Designing a minibinder against the UPF0173 metal-dependent hydrolase CPT85_09390

This site poses a problem of mixed chemistry. On the UPF0173 metal-dependent hydrolase CPT85_09390, from the Terrabacteria group, exposed backbone and charged side chains lie beside small nonpolar patches. A binder that covers such a surface displaces water, and must compensate the polar groups it buries.

Target sequence: MNSTKIKYIGHSAFYFETGSHGILVDPFISNNPVAKFNYKEEIITDIFLTHAHADHMGDAIPISRATKAPITAIFELANYCMAKGALVEGVNFGGKLSYPWGFARFLPAFHSSSTPDGQYAGMPASIMFEINGTKIYHAGDTCLNSEMKTAGEVYKPDIAFLPVGSFYTMDKNEAALAAKWLGVKKVIPMHYNTFDAIKTDIQEFKNMIEKEGIECIILKPGESLEL

Starting design, an 87-residue minibinder: SGDEEERIRALREFIRQLRELAREAKNPELKEALEELARELEKNIGKKFRFAIEIVEAFIRDLREGEFESVEDAIRAARNVAHRFSP

Every structure and outcome here is computed, and none is measured in a laboratory. Target residues are always marked as such, and all others belong to the binder.

The starting design meets the target chiefly through helix 3, helix 4 and nearby loops. It is the first running best, and each design is made from, and compared with, the running best at that point.

1. Do R76Q and R84H in helix 4, with P87W at the tail, undermine what the running best does well? Prediction: Yes, severely. Beforehand, R76 hydrogen bonds to the backbone of target K40, R84 bonds to the backbone of target T45 and forms a salt bridge with target D46, and P87 only grazes the surface. Afterwards, the binder has no reliable placement. Losing the arginines is a plausible cause, but the effects of the three replacements cannot be separated.

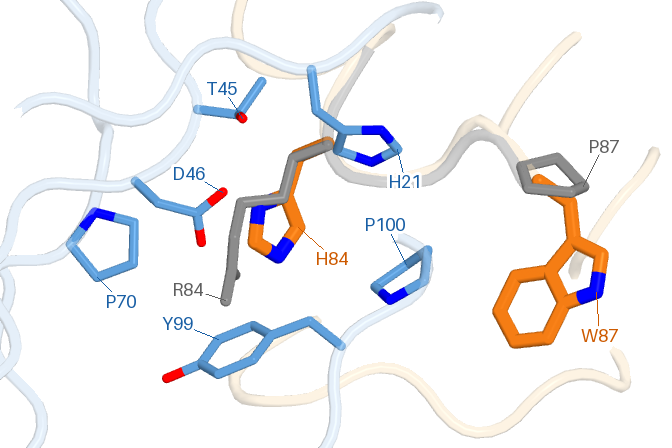
R84H and P87W, with old side chains in gray, new ones in orange, and target residues including T45, D46 and P100 in blue. In every panel, a dashed line is a polar contact in that particular model; some don't hold up in repeat predictions, and the text doesn't count them.

2. Statement: N80T in helix 4, with S86R in the tail, would impair recognition of the target. True? Prediction: True, recognition would be greatly impaired. N80 hydrogen bonds to the backbone of target I44, and the backbone of S86 bonds to target H21. Both bonds disappear, leaving T80 resting against target T45 and T67, and R86 against target S20. Simple contact seems a poor substitute for these polar links.

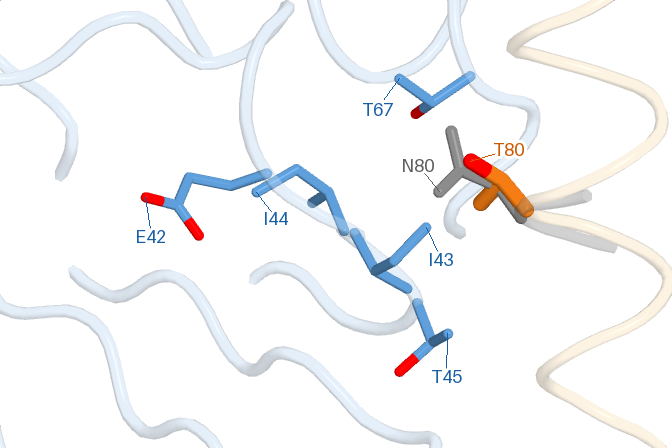
N80T beside target I44, T45 and T67.

3. Consider H83T in helix 4. Does it raise, lower or preserve binding? Prediction: It lowers modelled binding sharply. H83 hydrogen bonds to target S20 through both backbone and side chain, and lies against target I43. Threonine touches target S20, H21 and T45 but makes neither bond, and N80, R84 and S86 also lose contacts. The short, branched side chain probably unsettles this whole stretch.

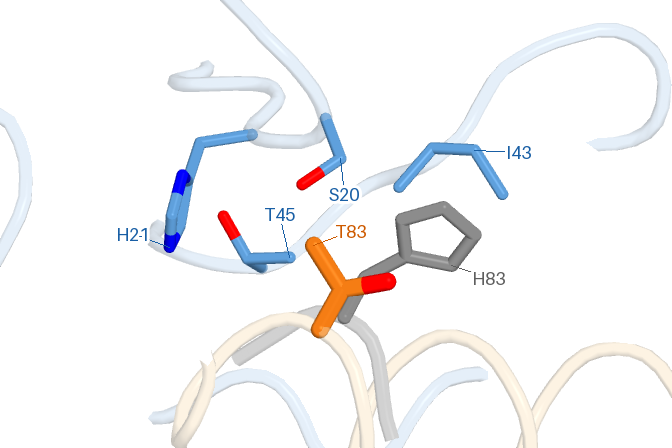
H83T beside target S20, H21, I43 and T45.

4. Is binding lower or higher after K47Y in a loop and I53V in helix 3? Prediction: Computed binding is higher. K47 has no lasting partner, whereas Y47 lies against target P100, and aromatic rings often pair well with proline. Position 53 makes no steady contact either way, so tyrosine is the likelier contributor, though it is not tested alone. N80 gives up its packing against target I44. Both replacements enter the running best.

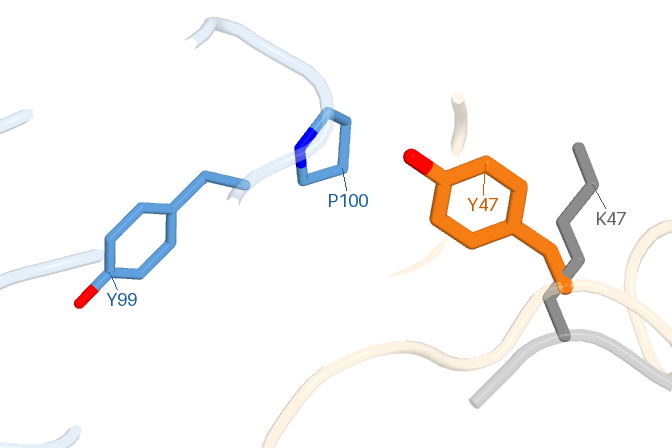
K47Y beside target Y99 and P100.

5. Do E54R in helix 3 and H83Q in helix 4 undermine the running best? Prediction: Yes, they undermine it. Where E54 only brushes target L87, R54 hydrogen bonds to the backbone of target V88. Q83 keeps its own backbone's bond to target S20 and still lies against target S20 and I43, but histidine's side-chain bond is gone. That loss may outweigh the gain.

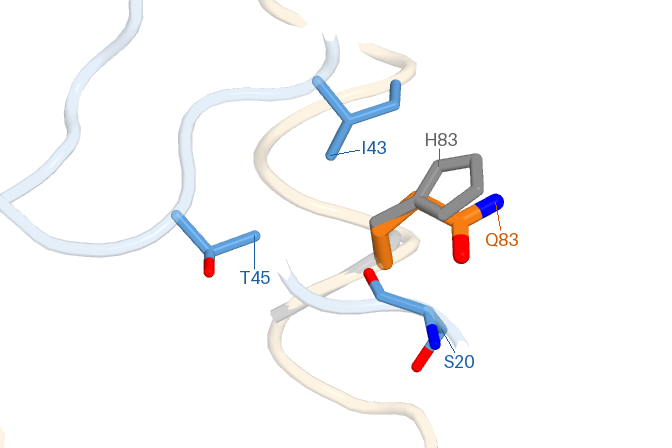
H83Q beside target S20, I43 and T45.

6. Statement: I55Y in helix 3, with H83R in helix 4, would impair recognition. True? Prediction: True, recognition would suffer. Y55 keeps isoleucine's contact with target P70, reaches target L87 and hydrogen bonds to target E89, while R50 gains bonds to target S98 and Y99. However, R83 loses the hydrogen bonds to target S20, and Y47 and F51 slip off target P100 and V88 respectively. Removing histidine is again suspect, although the bulkier Y55 could share the blame.

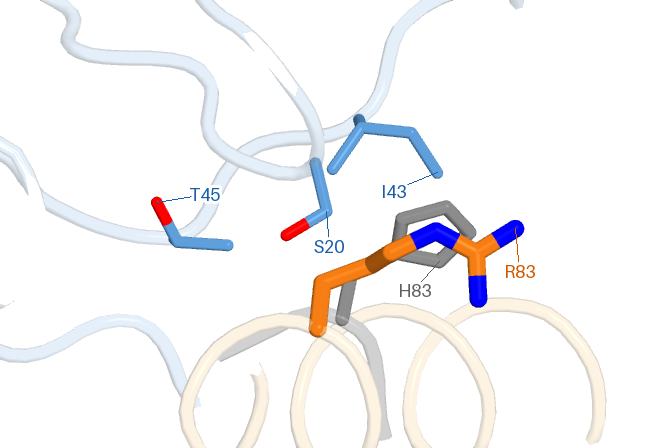
H83R beside target S20, I43 and T45.

7. Consider N80S in helix 4. Does it raise, lower or preserve binding? Prediction: It lowers expected binding. N80 bonds to the backbone of target I44 and leans on target T67, whereas serine only skims them. New bonds from R50 to target S98 and Y99 do not compensate. Serine, like threonine earlier, appears too short to carry a hydrogen bond across this gap.

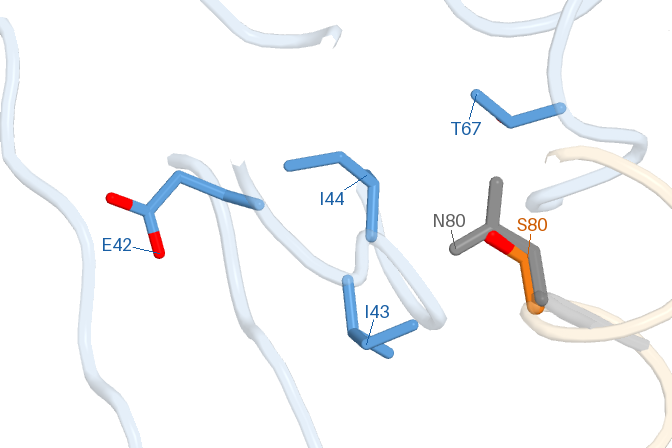
N80S beside target I43, I44 and T67.

8. Is binding lower or higher after E54P and E57R in helix 3, with P87V at the tail? Prediction: Modelled binding is higher. Before and after, position 54 grazes target L87, position 87 grazes target P100, and position 57 has no steady partner, so their own contacts do not explain the result. Elsewhere, F51 gains contact with target L87 and the backbone of H83 bonds to target H21, suggesting a subtle change in seating. All three replacements are carried forward.

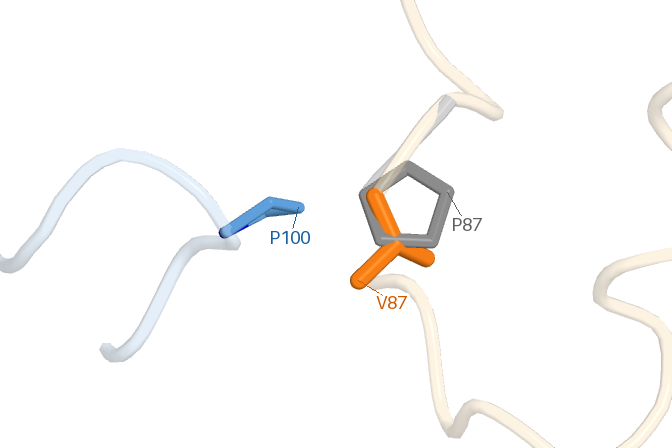
P87V beside target P100.

9. Do I55L in helix 3, with N80H and R84M in helix 4, undermine the running best? Prediction: Yes, badly. The original residues cover target P70, bond to the backbone of target I44 and T45, and pair with target D46. With the replacements, no dependable arrangement of the complex emerges. Methionine cannot supply arginine's charge or side-chain hydrogen bonds, which may matter, but any of the three could contribute.

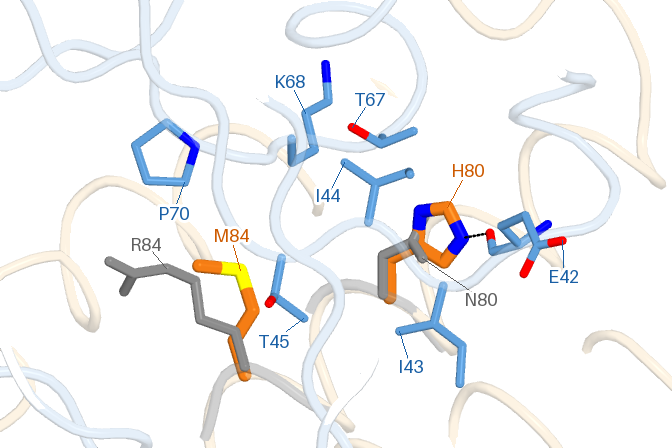
R84M and N80H beside target I44, T45, T67 and P70.

10. Statement: F59Q in helix 3 would impair recognition. True? Prediction: True, and by a large margin. F59 presses against target K68, while glutamine finds no lasting partner. Binder F68 also leaves that lysine, and H83 loses its backbone bond to target H21. Lysine has a long hydrocarbon stem beneath its charge, and this one seems to favor aromatic cover over a polar amide.

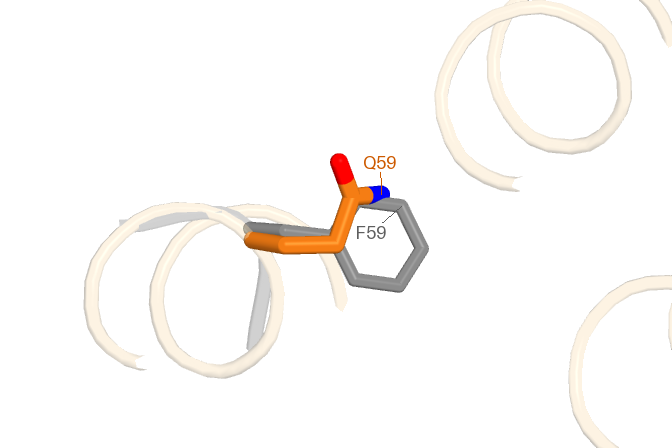
F59Q, with the old binder laid onto the new pose and no target residue near enough to draw.

11. Consider R84Y in helix 4. Does it raise, lower or preserve binding? Prediction: It lowers computed binding greatly. R84 hydrogen bonds to target H21 and T45, lies against target P70 and pairs with target D46. Tyrosine keeps none of this. Although R50 gains packing against target E89, F51, F59 and F68 all lose contacts. A rigid, neutral ring apparently cannot hold the binder in place as the flexible, charged arginine does.

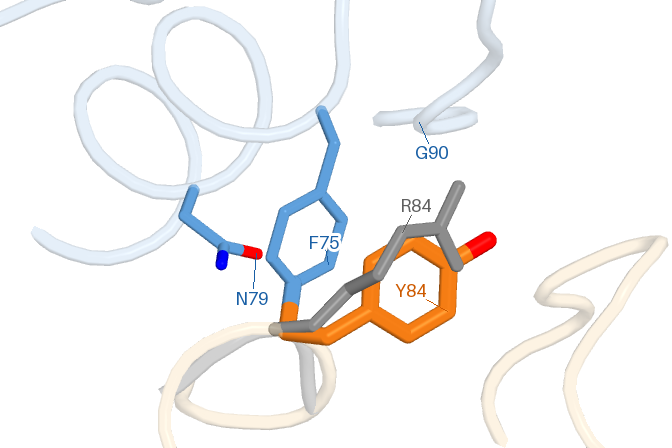
R84Y, with the old binder laid onto the new pose and target F75, N79 and G90 drawn.

12. Is binding lower or higher after F59Q in helix 3, with R79V and V81T in helix 4? Prediction: Expected binding is far lower. F59 and V81 both rest against target K68, while R79 only brushes target I43. The altered binder cannot be placed with confidence. Making the lysine's surroundings more polar is a likely cause, but F59Q is already very costly alone, so the roles of the other replacements remain unknown.

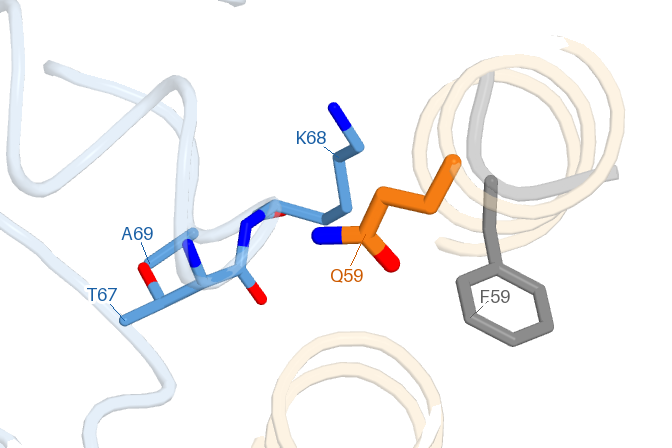
F59Q, with the variant laid onto the earlier pose beside target T67, K68 and A69.

13. Does R84V in helix 4 undermine what the running best does well? Prediction: Yes, severely. Valine has neither the reach nor the polar groups to engage target T45 and D46 as arginine does, and no convincing bound position is found. Since both a large and a small neutral residue fare poorly here, arginine's combination of length, charge and hydrogen bonding probably matters more than bulk.

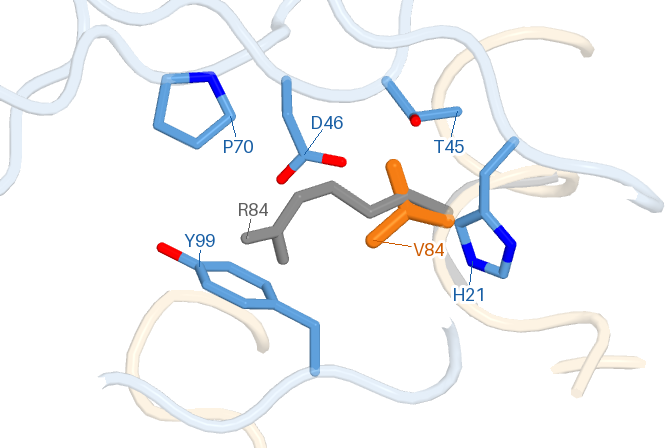
R84V, with the variant laid onto the earlier pose beside target H21, T45, D46 and P70.

14. Statement: F51L, in the loop before helix 3, would impair recognition. True? Prediction: Not true; recognition would improve. F51 touches target P70, L87 and V88, whereas leucine keeps only target P70, and H83 loses its backbone bond to target H21. These contacts do not explain the gain, though the smaller side chain may fit with less strain. F51L joins the running best.

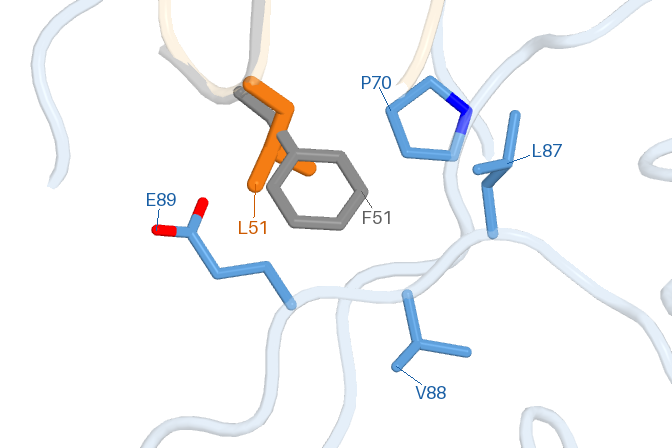
F51L beside target P70, L87, V88 and E89.

15. Consider D3E in helix 1, P28E in helix 2 and G46H in a loop. Do they raise, lower or preserve binding? Prediction: They leave modelled binding about the same. None of these positions has a steady contact with the target before or after, which probably explains the tolerance. The replacements are not kept.

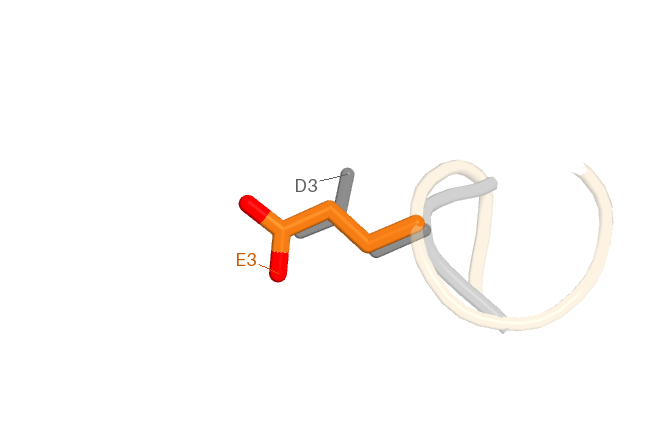
D3E, with no target residue near enough to draw.

The overall best is design 14, which carries K47Y, F51L, I53V, E54P, E57R and P87V. It is predicted to be far better than the starting design, and its interface is modelled with confidence.

Final sequence: SGDEEERIRALREFIRQLRELAREAKNPELKEALEELARELEKNIGYKFRLAVPIVRAFIRDLREGEFESVEDAIRAARNVAHRFSV

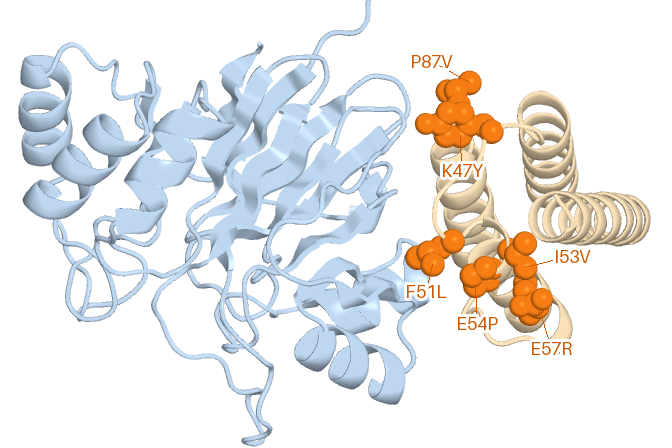
The whole final complex, with the target in pale blue, the binder in pale orange, and side chains that differ from the start as orange spheres.

What does this target want from a binder? The predictions favor polar side chains on helix 4 that reach the target's loop backbone: N80 for target I44, H83 for target S20, and R84 for target T45, with its charge meeting target D46. They also favor nonpolar cover for target K68, most clearly from F59, with binder F68 and V81 alongside and D62 supplying the opposite charge.

Nearby, the favored design sets L51 and I55 against target P70, pairs R50 with target E89, and lays the aromatic Y47 and F49 on target P100. Of these, only the preference for leucine over phenylalanine at 51 is tested alone. The predictions argue against shortening N80, exchanging H83, neutralizing R84 or making F59 polar, and against assuming that new contacts elsewhere will repay those losses.